Mutating a nanobody against a DUF2808 domain-containing protein

The target is a DUF2808 domain-containing protein: MPPLLTAILLAGIAAPAHSYELQLKNPEFHYFNAQGSHEVTTNIPLCKGDSYGWLIQLENPPSQLTWREEFRPSGERYEKVTNGIAARWNNSSWSGPSITTVQTVAPDDGWLSYIRPINPNMSPGFYRIDVYVGESVAHFRIELLSCG

The starting nanobody, numbered sequentially along its chain, is: QVQLVESGGGLVQAGDSLRLSCAASGRTSSIFLMAWFRQAPGKEREFVAAIFRHFNLPYYADSVRGRFTISKDNAKNTVNLRMNSLKSEDTAIYYCAAGVNRRYLDPQNEEWYDYWGQGTQVTVSS

Predicted starting complex, target first:
Amino acid sequence: MPPLLTAILLAGIAAPAHSYELQLKNPEFHYFNAQGSHEVTTNIPLCKGDSYGWLIQLENPPSQLTWREEFRPSGERYEKVTNGIAARWNNSSWSGPSITTVQTVAPDDGWLSYIRPINPNMSPGFYRIDVYVGESVAHFRIELLSCG
Amino acid sequence: QVQLVESGGGLVQAGDSLRLSCAASGRTSSIFLMAWFRQAPGKEREFVAAIFRHFNLPYYADSVRGRFTISKDNAKNTVNLRMNSLKSEDTAIYYCAAGVNRRYLDPQNEEWYDYWGQGTQVTVSS
Repeated sequence: MPPLLTAILLAGIAAPAHSYELQLKNPEFHYFNAQGSHEVTTNIPLCKGDSYGWLIQLENPPSQLTWREEFRPSGERYEKVTNGIAARWNNSSWSGPSITTVQTVAPDDGWLSYIRPINPNMSPGFYRIDVYVGESVAHFRIELLSCG
Repeated sequence: QVQLVESGGGLVQAGDSLRLSCAASGRTSSIFLMAWFRQAPGKEREFVAAIFRHFNLPYYADSVRGRFTISKDNAKNTVNLRMNSLKSEDTAIYYCAAGVNRRYLDPQNEEWYDYWGQGTQVTVSS
């Protein structure tokens, strides 16, 4: 084995001493009905008056940070061939816009959160919510369900 | 592990406003839900208002909706109840409560609250 391969492996193993990676912990997705009842879930009924959102804990949080949320339909085409049967969810490319939300906040005792009211005009289906905090990201897959 | 102290009670006249405060200390980072309950003489304790701490999401009993406002301070360890248009039937001992459970909460149900304050008296004279 050449000495250069050993040096490269050692350099590739060692993280820079001053490189901080903000660690996201305990990502949770929450649903609230209009009466105040609450559930940790990613299955969200599209009932007017209800609310939903996420809660993320930070390890070693800074005193202030900016997070960015990307909220989009799950545009991935699912095809699985089983005995000649193809299963499709969303069989065309999603071309609608994603929704970007950006906030600069002081974490609440190490927690970040965001909540939004139900928009009953959204289509039921699968959605992705990606929350970027510095170079870290939390991924949520949620399903919006018809009310009722 | 969490201590709650209410303040701001007193004697007021019908139609007046009053602000209650609840200061939390100890292991406050575990608090997910804070609430106010009240108990009038000879009656069972009843729900007044709650707030889901991290979401700043309030919830009110029907009897106080539109008159009372629950809010948290930016310090995150204090919850306030602003009471407007007070009526004699609002006379009660007001208790602050805090819950740490993040699953299947019903803010009106006392069983979801792990910590309780000693209460502060509010008396509304007609």

All structures here are computed models of the complex, and the outcomes drawn from them are predictions, not measurements.

The first candidate carries R53E in CDR2, and its predicted affinity is lower than that of the starting design. Binder R53 forms salt bridges with target loop residues D108 and D109. Glutamate loses both and puts a negative charge near D108, so attraction probably turns into repulsion. The starting design remains the template, meaning the best design so far and the one that receives the next mutation.

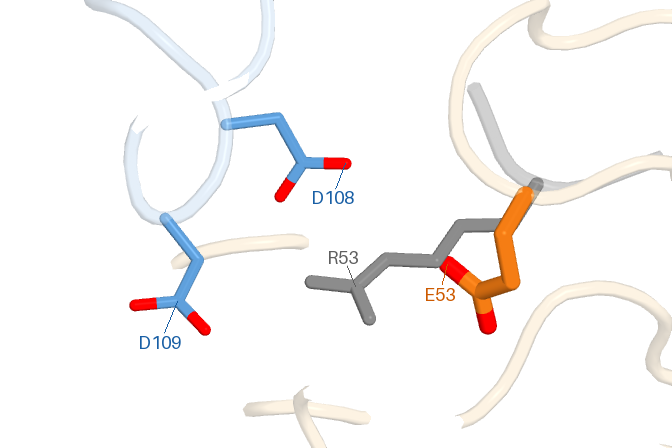
R53E beside target D108 and D109, with the old side chain in gray, the new one in orange and target residues in blue. Here and below, any dashes link polar atoms that lie close in one sampled model; the text counts only contacts that most of the models share.

Against the template, F55R in CDR2 is predicted to lose heavily on binding. Binder F55 lies against target strand residues H30, F32, W54, S113, Y114 and I115. The arginine variant cannot be placed reliably, so its contacts are unknown, but a charge plausibly suits this largely aromatic, nonpolar patch poorly.

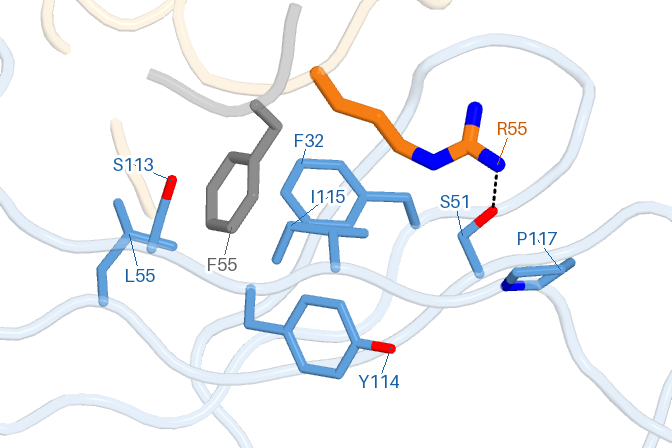
F55R with nearby target residues, including F32, L55, Y114 and I115.

What is modeled next is F32E in CDR1, and it appears to impair binding. The binder's F32 rests on target H30 and H38, whereas glutamate finds no lasting partner. Binder S29, R53 and H54 also lose polar links to target D108 or D109, and a new hydrogen bond from binder N74 to D108 apparently cannot compensate.

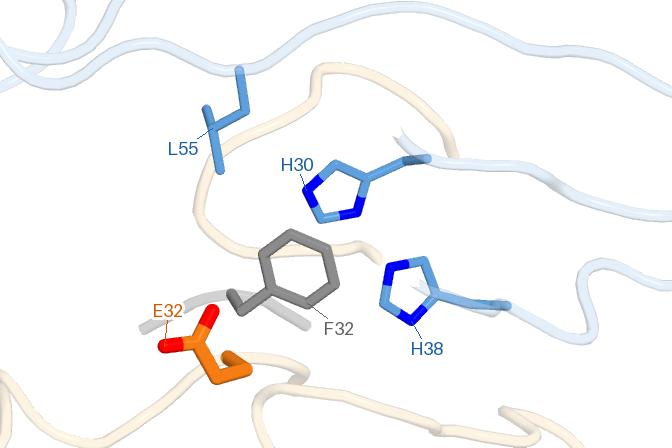
Binder mutation F32E with target H30, H38 and L55.

For the F55I variant, the computed strength of binding shrinks. Isoleucine keeps target F32 and I115 and picks up L55, but no longer reaches H30, W54, S113 or Y114. Contacts elsewhere shift both ways. Being hydrophobic seems insufficient here, as a branched chain covers less of the patch than a flat ring.

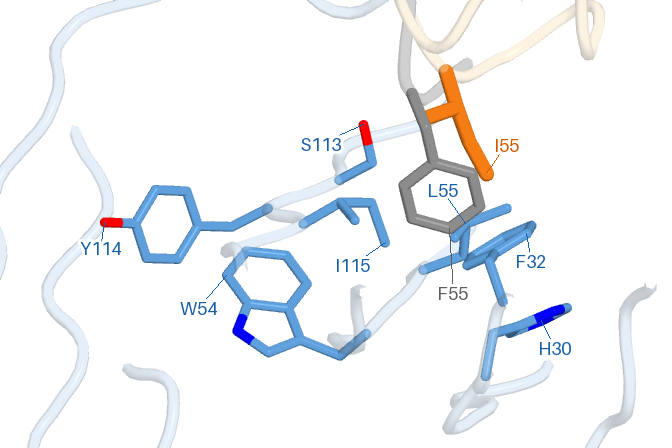
F55I with target H30, F32, W54, L55, S113, Y114 and I115.

With H54L in CDR2, predicted affinity is higher than the template's. Leucine gives up histidine's hydrogen bond to target D108 but keeps the packing against target L55 and W111 and the backbone hydrogen bond to S113. A nonpolar side chain may suit those two hydrophobic neighbors better, and binder R103 also gains a backbone hydrogen bond with target V40. This candidate becomes the template.

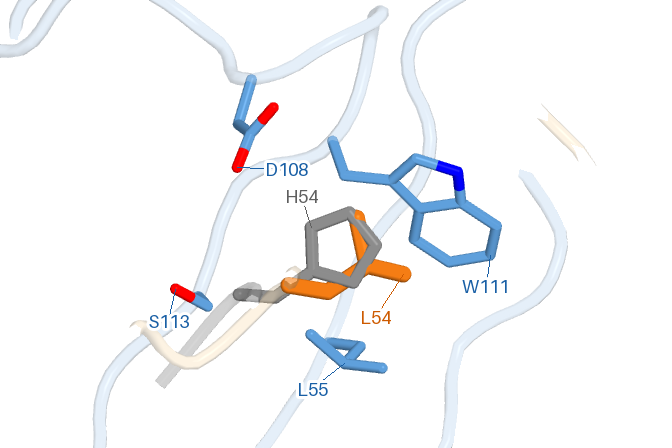
H54L with target L55, D108, W111 and S113.

Against this new template, F55V is expected to lose on binding by a wide margin. Valine touches only target L55 and I115, giving up H30, F32, W54 and S113. As with isoleucine, the likely problem is too little side chain to span the patch.

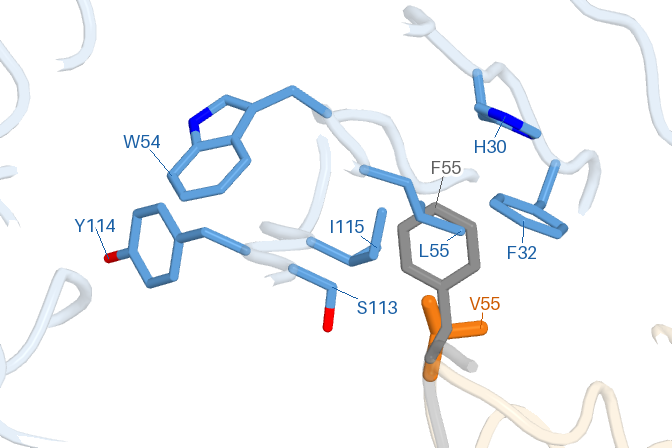
F55V with target H30, F32, W54, L55, S113, Y114 and I115.

The next mutation modeled is Q108R in CDR3, and it appears to leave binding about the same. Binder Q108 only grazes target Q35, while arginine settles against it and hydrogen bonds to target S37. Meanwhile, the bond between binder R103 and target V40 disappears, so gains and losses may cancel. The template keeps Q108.

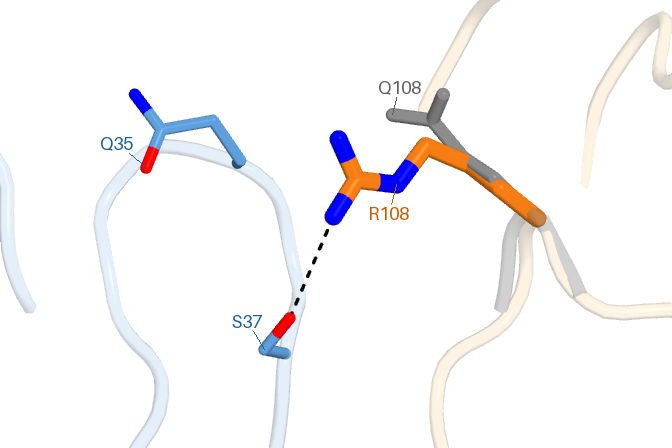
Q108R with target Q35 and S37.

For the L105G variant, also in CDR3, the predicted strength of binding grows substantially. Binder L105 engages target H38 only through a backbone-to-backbone hydrogen bond. Glycine keeps that bond and adds another from its backbone to H38. Elsewhere, binder F52 gains contact with target G36, binder F55 reaches target G53, and binder Q108 hydrogen bonds to the backbone of target Q35. Removing the side chain probably lets the loop fit closer to the target strand. The template now carries H54L and L105G.

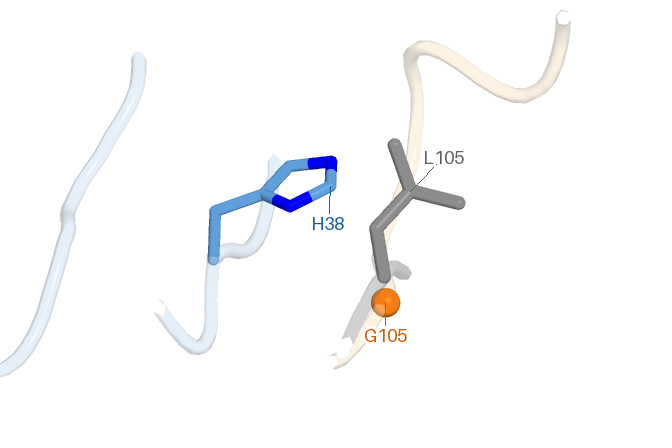
L105G with target H38.

The G105V variant's computed affinity, compared with that of the template, is lower. Valine keeps the backbone pairing and leans on target H38, but the extra hydrogen bond goes, as does the contact between binder F55 and target G53. Together with leucine, this suggests that a close backbone fit matters more here than side-chain packing.

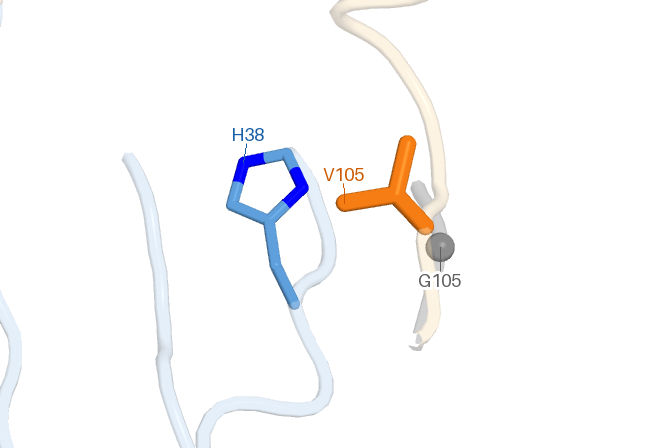
G105V with target H38.

Against the template, F52S in CDR2 is predicted to lose badly on binding. The ring contacts target F32, G36 and H38, while serine holds on to none of them. The binder's own F32 also comes away from target H30 and H38, which suggests that F52 both covers the target surface and supports neighboring contacts.

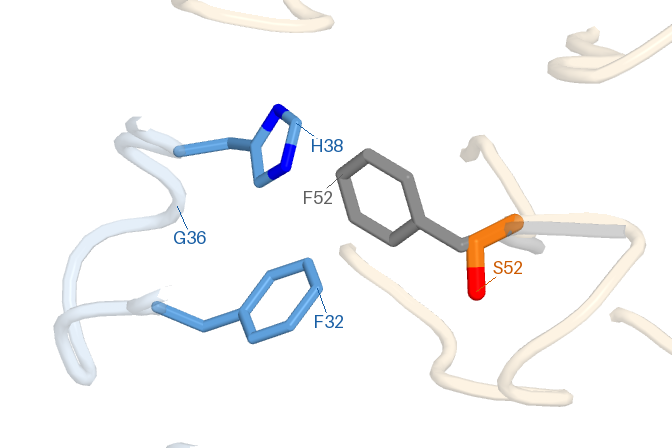
F52S with target F32, G36 and H38.

What is modeled in this case is L57V in CDR2, and it appears to impair binding severely. Leucine spans target F32 and I115, but the shorter valine reaches only F32, and binder F52 loses touch with target G36. The swap looks conservative, yet reach seems to count for a lot on this hydrophobic patch.

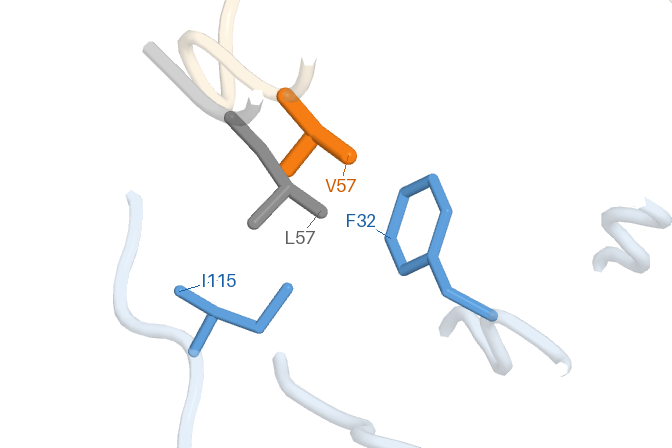
L57V with target F32 and I115.

For the R103E variant in CDR3, the expected strength of binding drops. Both residues make the same backbone hydrogen bond with target V40, so the contacts do not explain the result. An unfavorable longer-range effect of the negative charge is possible, since the target site includes acidic E28 and E39.

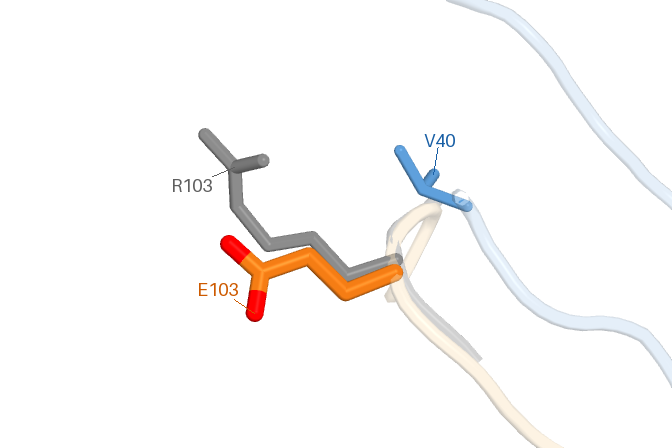
R103E with target V40.

Predicted affinity for the Y59F variant in CDR2 is about the same as the template's. Either ring lies against target F32, A34, Q35 and G36, so the tyrosine hydroxyl seems dispensable in this setting. The template retains Y59.

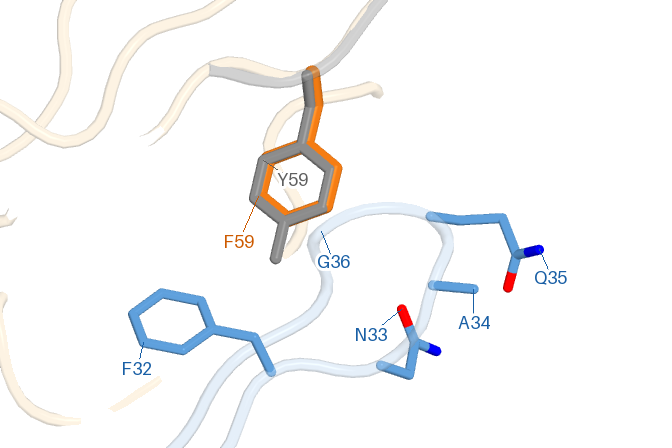
Y59F with target F32, N33, A34, Q35 and G36.

Set against the template, D106F in CDR3 is predicted to lose on binding. Aspartate hydrogen bonds to target S37, whereas phenylalanine merely rests against it. A bulky ring is probably a poor trade for a polar partner to that serine.

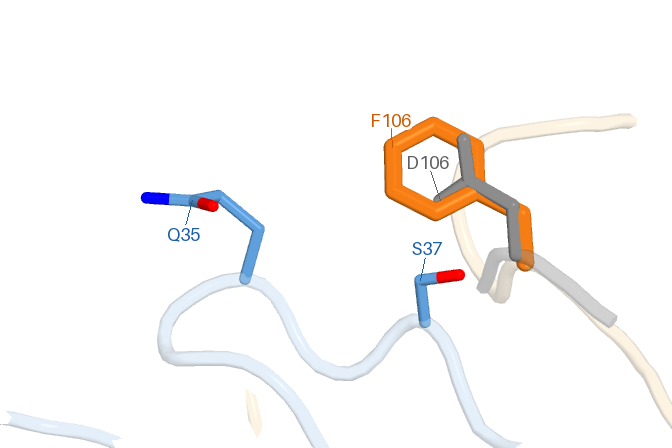
D106F with target Q35 and S37.

When R103N is modeled, it appears to weaken binding. The backbone bond to target V40 survives, while binder R53 switches its salt bridge from target D108 to D109 and binder F55 loses target G53. Asparagine is neutral, so repulsion alone cannot account for both mutations at this position. Arginine's positive charge or length may help in a way its direct contacts do not show.

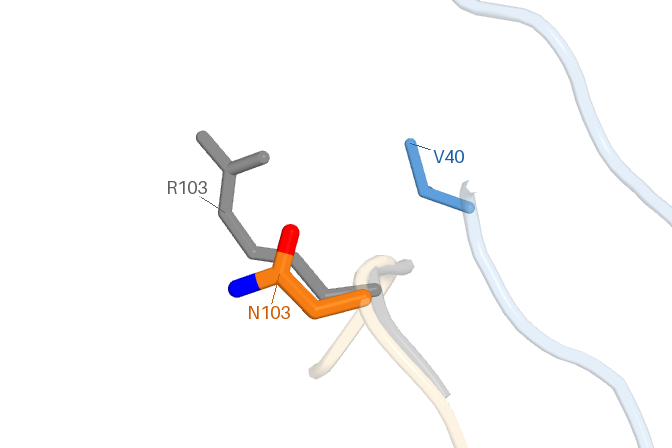
R103N with target V40.

The best design overall carries H54L and L105G, has a confidently modeled interface, and is predicted to bind far better than the start: QVQLVESGGGLVQAGDSLRLSCAASGRTSSIFLMAWFRQAPGKEREFVAAIFRLFNLPYYADSVRGRFTISKDNAKNTVNLRMNSLKSEDTAIYYCAAGVNRRYGDPQNEEWYDYWGQGTQVTVSS

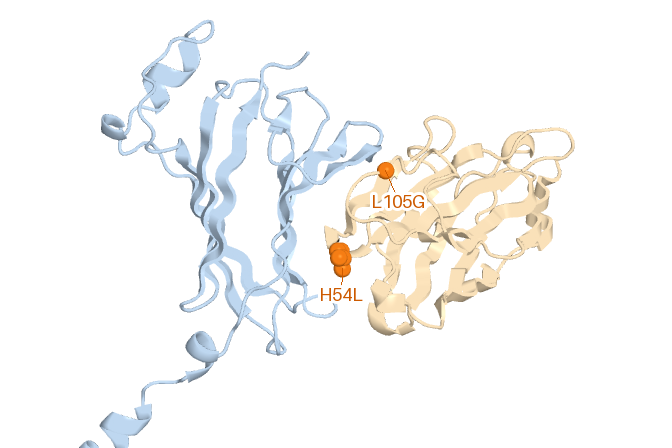
The final complex, with the target in pale blue, the binder in pale orange and the mutated positions 54 and 105 as orange spheres.

For this target, the predictions favor a hydrophobic CDR2 covering the strands around target F32, L55, W111 and I115. On the binder, that means aromatic rings at 52 and 55, leucine at 54 and 57, and either tyrosine or phenylalanine at 59, supported by F32 in CDR1. In CDR3 they favor glycine at 105 for backbone bonding to target H38, a hydrogen-bonding side chain such as aspartate at 106 for target S37, and arginine at 103.

The predictions also favor positive residues facing the target's acids, with binder R53 and K72 meeting target D108 and binder R102 meeting target E28. They argue against smaller side chains at binder positions 52, 55 and 57, arginine at 55, glutamate at 32, 53 or 103, and added bulk at 105 or 106.